Scientist: A leucine on a helix sits in the middle of this site, with an aspartate one turn away. The target is a DUF5615 family PIN-like protein from Sphingomonadales: MRFLLDVHVGASVASALLRQNHDVLSAIDGHADWTDVALLDLAVRENRVLITEDRDFSDLIYRDASEAPPGVIYIRCGPADLPTMADRLILVLANTNVVGHMVVIQRTSVRHRSLPGKKANDA

The starting binder is a nanobody, numbered sequentially like the target: QVQLQESGGGLVQAGGSLRVSCAASGRASSLRSMAWFRQAPGKEREFLAAMFSTGLTFYGDSVRGRFTISRDYAKNSVDLQLDGLRPEDTAVYYCAAATELTRARNESGYTYWGQGTQVTVSS

Predicted structure:
């Protein structure tokens, strides 16, 4: 699967995805000063699932009607959950349909919501 | 090297509740995945719920909102609270576990299985 990681997503997540042979683009590598709008557009253009801790991407998609990428993973965990975040993400990918959805990772649960104006396989 | 023992099954009237427990012994501290399945006569085994060492939980669609998986640290067990029971919940309930993080509903991902506990729901 193809991913775009926001600058706030830790290196352990990127490493775990690469170990599972995913195509990972991290905003730290040459896109660290890009706006949220520019990063969202990059995820759409390159058909990448966006991984973020930033609420702004949800607002851009649902409130401002920006075009959605093929999927969004929104991490809403506290500092106590950081040591297990890579494992949590791998579990979400194994157990949840990310394509066509915003998937919200909380402390003990995973929620998902359809992305607006988007078909599951629109790429 | 890991043994699983279910308990708490029995006969209950429709609308009632039961709590089934799964005790792990042996090298139980190595377990990273624990799950509950059930099998009714003449039917395929059905995934109910899973709990992972990360703290994340997942539920089967047919039992979402009625069954709750939890850990009882005092008893060193993983429990499934069965609420709002119906006659179609009548089945043998099985505990399963693995030393690796696995896909929650994938039976072949679980190495260790209990003998099962019978739950019978009368109308």
């Amino acid at each position: 699967m193809r991913f775009l990681l926001d600058v706030h997503v830790g290196a352990s997540v990127a490493s775990a995805l690469l170990r599972q042979n995913h195509d990972v683009l991290s905003a730290i590598d040459g896109h660290a000063d890009w706006t949220d709008v520019a990063l969202l557009d990059l995820a759409v253009r390159e058909n990448r699932v966006l991984i973020t801790e930033d609420r702004d991407f949800s607002d851009l998609i649902y409130r401002d009607a920006s075009e959605a990428p093929p999927g969004v993973i929104y991490i809403r965990c506290g500092p106590a959950d950081l040591p297990t975040m890579a494992d949590r993400l791998i579990l979400v990918l194994a157990n949840t349909n990310v394509v066509g959805h915003m998937v919200v990772i909380q402390r003990t649960s995973v929620r998902h919501r359809s992305l607006p104006g988007k078909k599951a396989n629109d790429a | 090297q890991v043994q699983l023992q279910e308990s708490g099954g029995g006969l209950v009237q429709a609308g009632g509740s039961l709590r089934v427990s799964c005790a792990a012994s042996g090298r139980a501290s190595s377990l990273r995945s624990m799950a509950w399945f059930r099998q009714a006569p003449g039917k395929e085994r059905e995934f109910l719920a899973a709990m992972f060492s990360t703290g994340l939980t997942f539920y089967g669609d047919s039992v979402r909102g009625r069954f709750t998986i939890s850990r009882d640290y005092a008893k060193n067990s993983v429990d499934l609270q069965l609420d709002g029971l119906r006659p179609e919940d009548t089945a043998v309930y099985y505990c399963a576990a693995a030393t690796e993080l696995t896909r929650a509903r994938n039976e072949s991902g679980y190495t260790y299985w209990g003998q099962g506990t019978q739950v019978t729901v009368s109308s």

How do they meet?

Colleague: All structures and binding effects here are computed, with no experimental measurements behind them. That target leucine is L91, and the nanobody's CDR2 and CDR3 both lie against it. CDR1 reaches the aspartate, target D87, while binder T57 hydrogen-bonds to the backbone of target T108.

Scientist: The first candidate has F52Y and L56F in CDR2. F52 rests on target L91, and L56 on target R88, L91, T108, S109 and V110. What happens?

Colleague: It is expected to be a much weaker binder, with no reliable placement on the target. Both substitutions add bulk and may crowd the site.

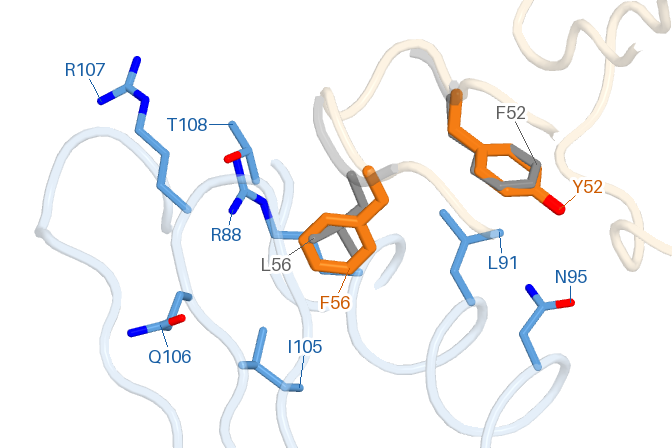
Binder F52Y and L56F near target R88, L91 and T108, with old side chains gray, new ones orange and target residues blue. Throughout, dashed lines are the polar contacts of just the one model drawn; the text follows the consensus of the predictions, so the two can differ.

Scientist: What about R32Y with L101M? R32 in CDR1 forms a salt bridge with target D87, and L101 in CDR3 touches target D87 and L91.

Colleague: The pair is predicted to diminish binding sharply, and the docking becomes uncertain. Tyrosine cannot supply the positive charge, though methionine may share the blame.

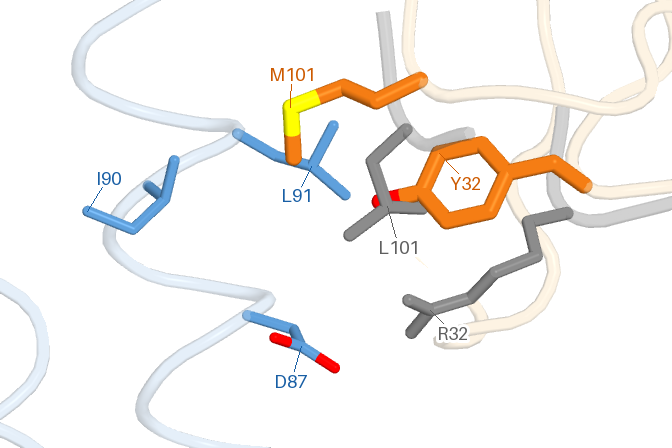
Binder R32Y and L101M near target D87, I90 and L91.

Scientist: Suppose L101I comes with A104E, where the CDR3 backbone hydrogen-bonds to target N95?

Colleague: Expect a far weaker binder, without a dependable pose. Isoleucine branches closer to the backbone and glutamate adds charge; either might disturb the loop.

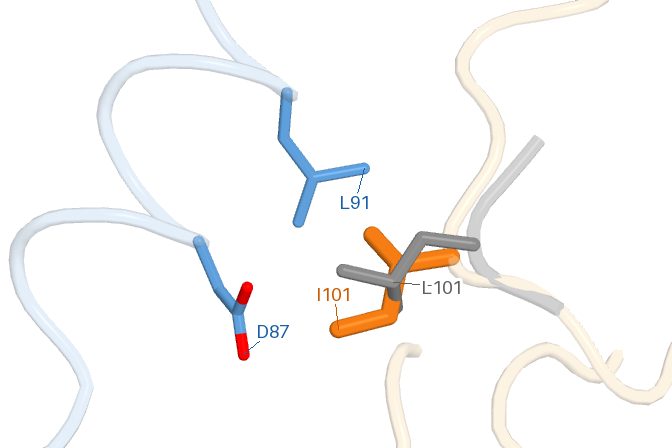
Binder L101I, overlaid on the earlier pose, near target D87 and L91.

Scientist: And R32L alone, at the salt bridge to target D87?

Colleague: That is predicted to diminish binding greatly, leaving no convincing complex. Leucine is uncharged, which suggests the charge pairing matters.

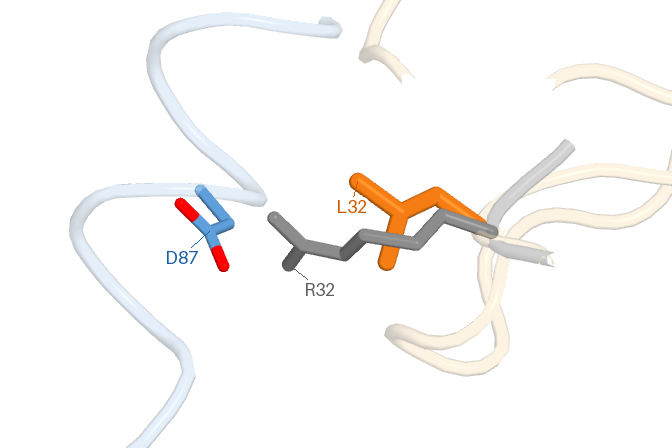
Binder R32L near target D87.

Scientist: Next come F52L and T54K. F52 meets target L91, and T54 lies against target T84, D87, R88 and L91.

Colleague: This candidate is expected to be a much weaker binder, and its position is unresolved. Leucine offers less surface than a ring, and lysine might be repelled by target R88.

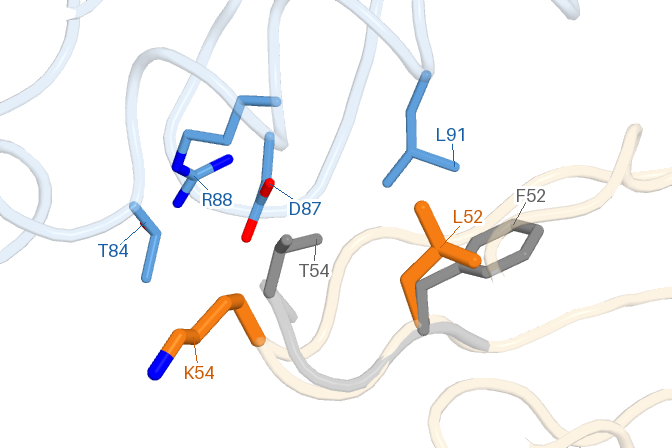
Binder F52L and T54K, overlaid on the earlier pose, near target T84, D87, R88 and L91.

Scientist: How do L56Q and L101H fare? Both leucines touch target L91, and L56 also reaches target V110.

Colleague: Together they are predicted to diminish binding severely. No trustworthy pose emerges, perhaps because polar groups suit this greasy surface poorly.

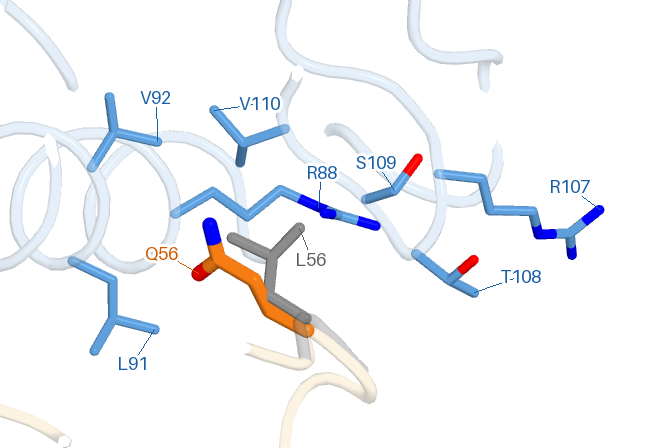
Binder L56Q, overlaid on the earlier pose, near target R88, L91 and V110.

Scientist: What about G55Y? That CDR2 glycine only grazes target R107 and T108.

Colleague: A far weaker binder is expected, with no settled orientation. The turn may need glycine's backbone freedom, or lack room for a side chain.

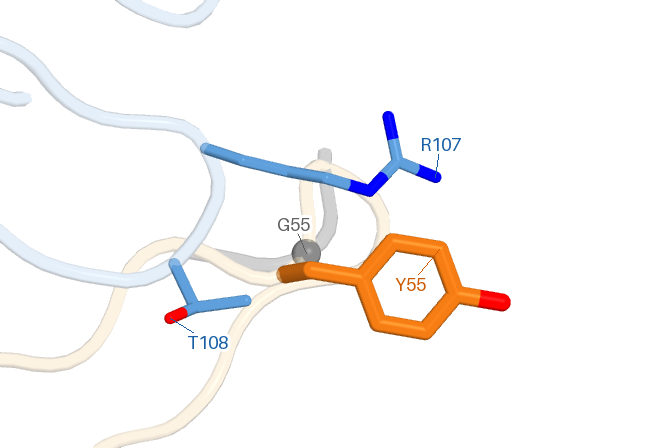
Binder G55Y near target R107 and T108.

Scientist: And R32I, again replacing the partner of target D87?

Colleague: It is predicted to diminish binding steeply, and the complex is poorly defined. Every candidate lacking this arginine suffers, consistent with the salt bridge anchoring the nanobody.

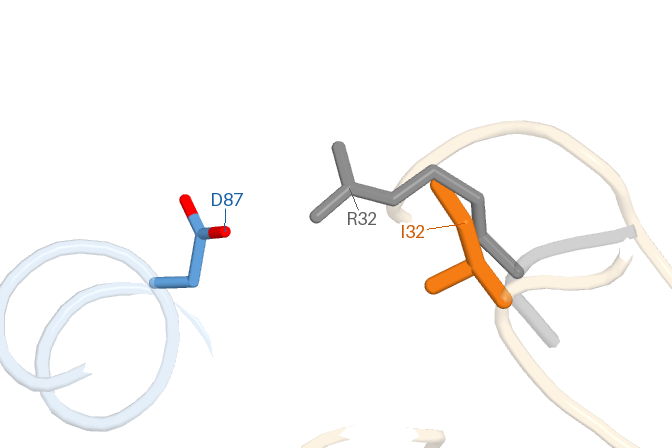
Binder R32I near target D87.

Scientist: Next door is S33A. The serine makes no consistent contact with the target.

Colleague: This is expected to be a stronger binder, and it becomes the working design. Alanine makes no consistent contact either. Elsewhere, binder T102 gains a backbone hydrogen bond to target N95, while binder T54 loses contact with target D87, and binder L101 with target D87 and L91. The loops may settle differently, but the contacts leave the gain unexplained.

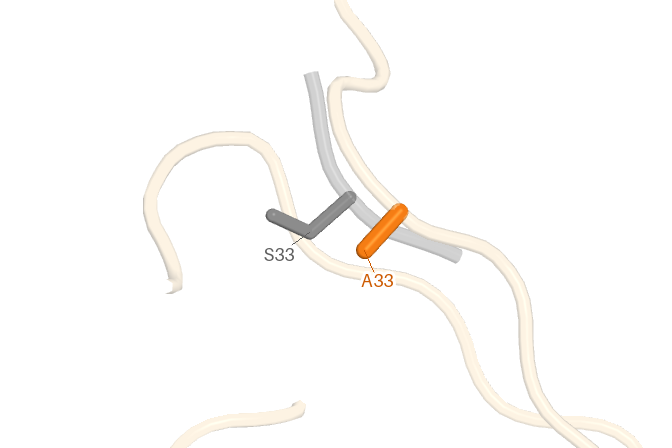
Binder S33A, with no target residue close enough to draw.

Scientist: With S33A carried forward, what does F58L do? This CDR2 ring covers target L91, N95 and V110.

Colleague: It is predicted to diminish binding heavily, with no credible docking. Leucine is still hydrophobic, so the ring's size and shape probably count.

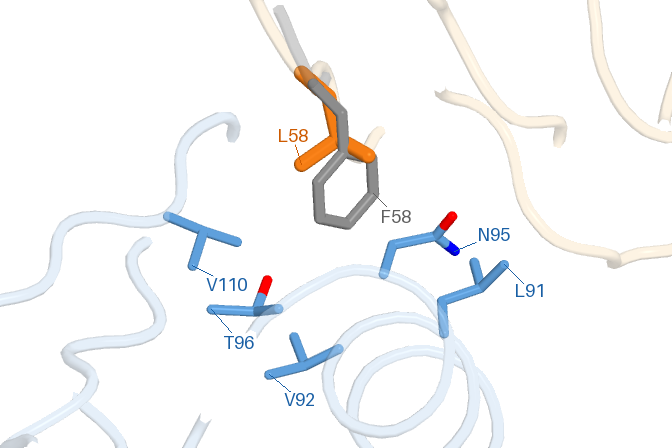
Binder F58L near target L91, V92, N95 and V110.

Scientist: Then F52W with F58D, changing both rings that touch target L91?

Colleague: The result is expected to be a much weaker binder that cannot be placed reliably. Tryptophan may be too large, and aspartate would put charge against a nonpolar patch.

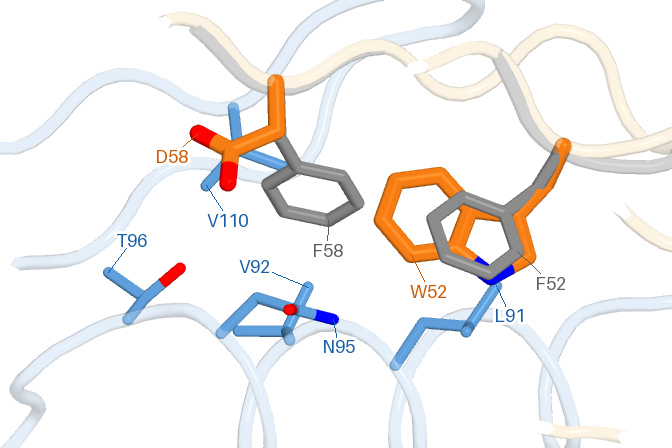
Binder F52W and F58D, overlaid on the earlier pose, near target L91, N95 and V110.

Scientist: What of R103S in CDR3? In the working design, the arginine just brushes target A94 and N95.

Colleague: That is predicted to diminish binding greatly, leaving the pose in doubt. Such light contacts don't explain it, though the arginine does hydrogen-bond to target A94's backbone in the starting design.

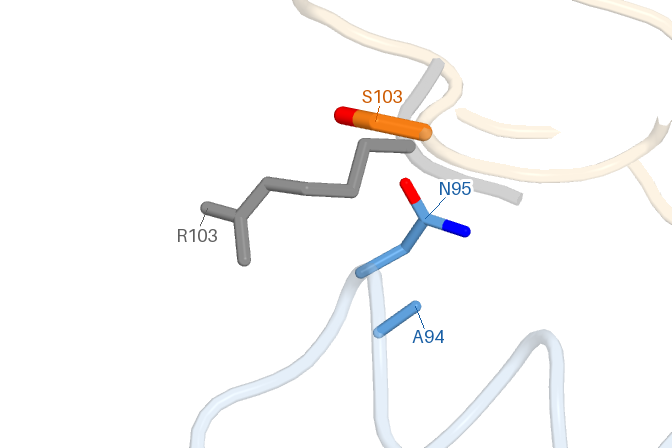
Binder R103S, overlaid on the earlier pose, near target A94 and N95.

Scientist: How about L56N with F58Y? L56 now touches target R88, T108 and V110, and F58 touches target L91, N95 and V110.

Colleague: Expect a far weaker binder, with no clear binding mode. Both add polar groups that could be costly to bury, but their effects cannot be separated.

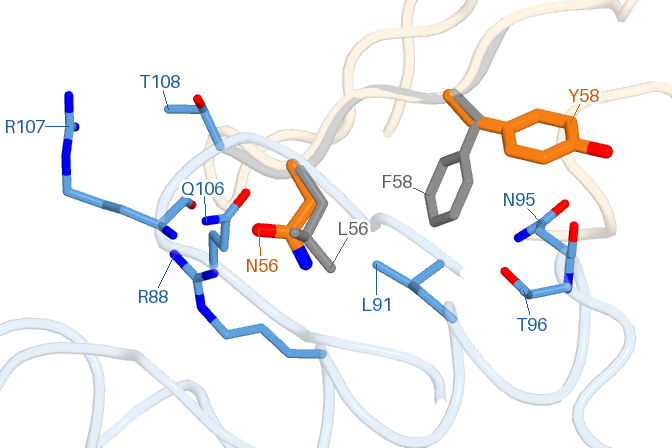
Binder L56N and F58Y, overlaid on the earlier pose, near target R88, L91, N95 and T108.

Scientist: And G55A with L56M? The glycine skims target R107 and T108, while the leucine rests on target R88, T108 and V110.

Colleague: This candidate is expected to be a weaker binder. Binder A55 only grazes target T108, M56 keeps just target R88, and F58 loses target V110. Poorer coverage of that strand residue is a plausible cause, and either substitution could be responsible.

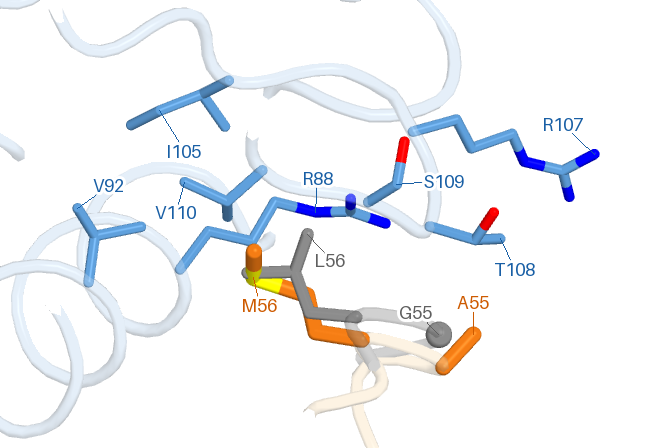
Binder G55A and L56M near target R88, R107, T108 and V110.

Scientist: Consider T54N with A104V. T54 touches target R88 and L91, with a backbone hydrogen bond to R88, and A104's backbone bonds to target N95.

Colleague: The pair is predicted to boost binding, and both substitutions join the working design. The backbone bonds persist. Binder N54 gives up threonine's packing but hydrogen-bonds to target D87, while binder V104 adds packing against target N95. An amide suits a carboxylate, and valine offers more surface than alanine, so either or both may help.

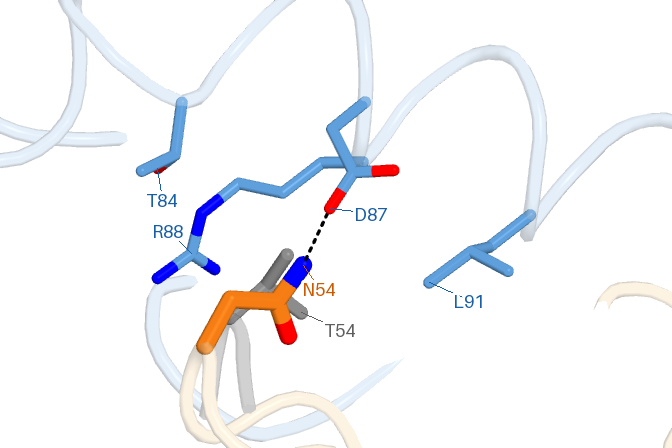
Binder T54N near target T84, D87, R88 and L91.

Scientist: From there, what does T102G do? That CDR3 residue's backbone hydrogen-bonds to target N95.

Colleague: It is predicted to diminish binding sharply, and no firm pose results. Glycine could make the same bond, so extra loop flexibility may be the problem.

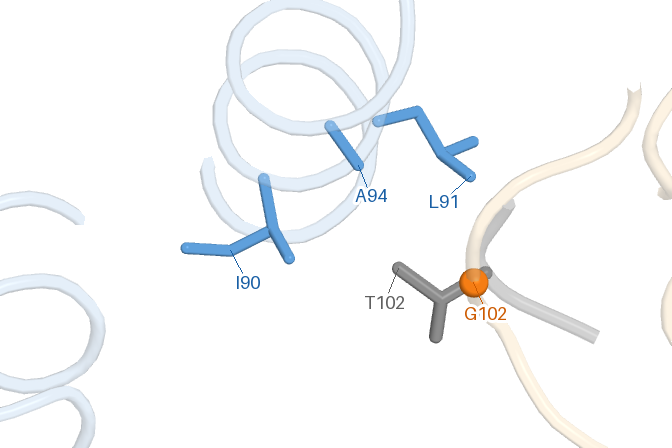
Binder T102G near target I90, L91 and A94.

Scientist: And N106Q, at a CDR3 position with no persistent target contact?

Colleague: A much weaker binder is expected, with uncertain placement. The contacts offer no explanation, although asparagine might help shape the loop.

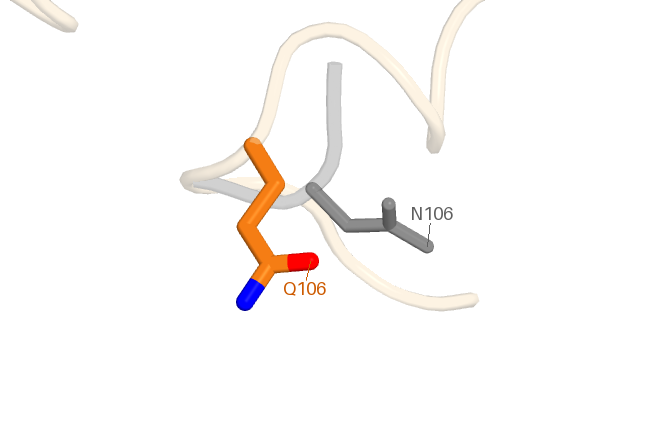
Binder N106Q, overlaid on the earlier pose, with no target residue close enough to draw.

Scientist: Which design comes out best overall?

Colleague: The one carrying S33A, T54N and A104V. It is expected to be a much stronger binder than the start, though its modelled interface is only moderately certain. Its sequence is: QVQLQESGGGLVQAGGSLRVSCAASGRASSLRAMAWFRQAPGKEREFLAAMFSNGLTFYGDSVRGRFTISRDYAKNSVDLQLDGLRPEDTAVYYCAAATELTRVRNESGYTYWGQGTQVTVSS

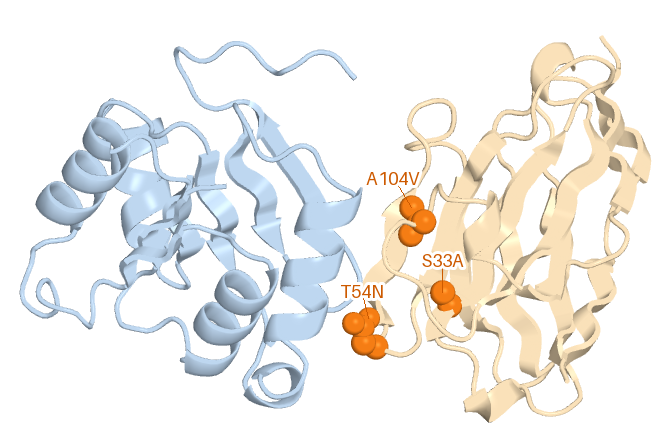
The final complex, with the target pale blue, the binder pale orange and side chains differing from the start as orange spheres.

Scientist: So what does this target want from a binder?

Colleague: The predictions favor arginine at binder position 32 to pair with target D87, with N54 as a second polar partner. They favor hydrophobic cover over target L91, V92 and V110, supplied by binder F52, L56 and F58, and they retain binder T57's bonds to the backbone of target T108. In CDR3, they favor T102 and V104 making backbone bonds to target N95, and R103 reaching the backbone of target A94. N54 and V104 are supported only as a pair.

Away from the main contacts, they favor alanine at binder position 33, glycine at 55 and asparagine at 106. They argue against removing either arginine, loosening CDR3 with glycine, or changing the size or polarity of the hydrophobic CDR2 side chains, although much of that last evidence comes from paired substitutions.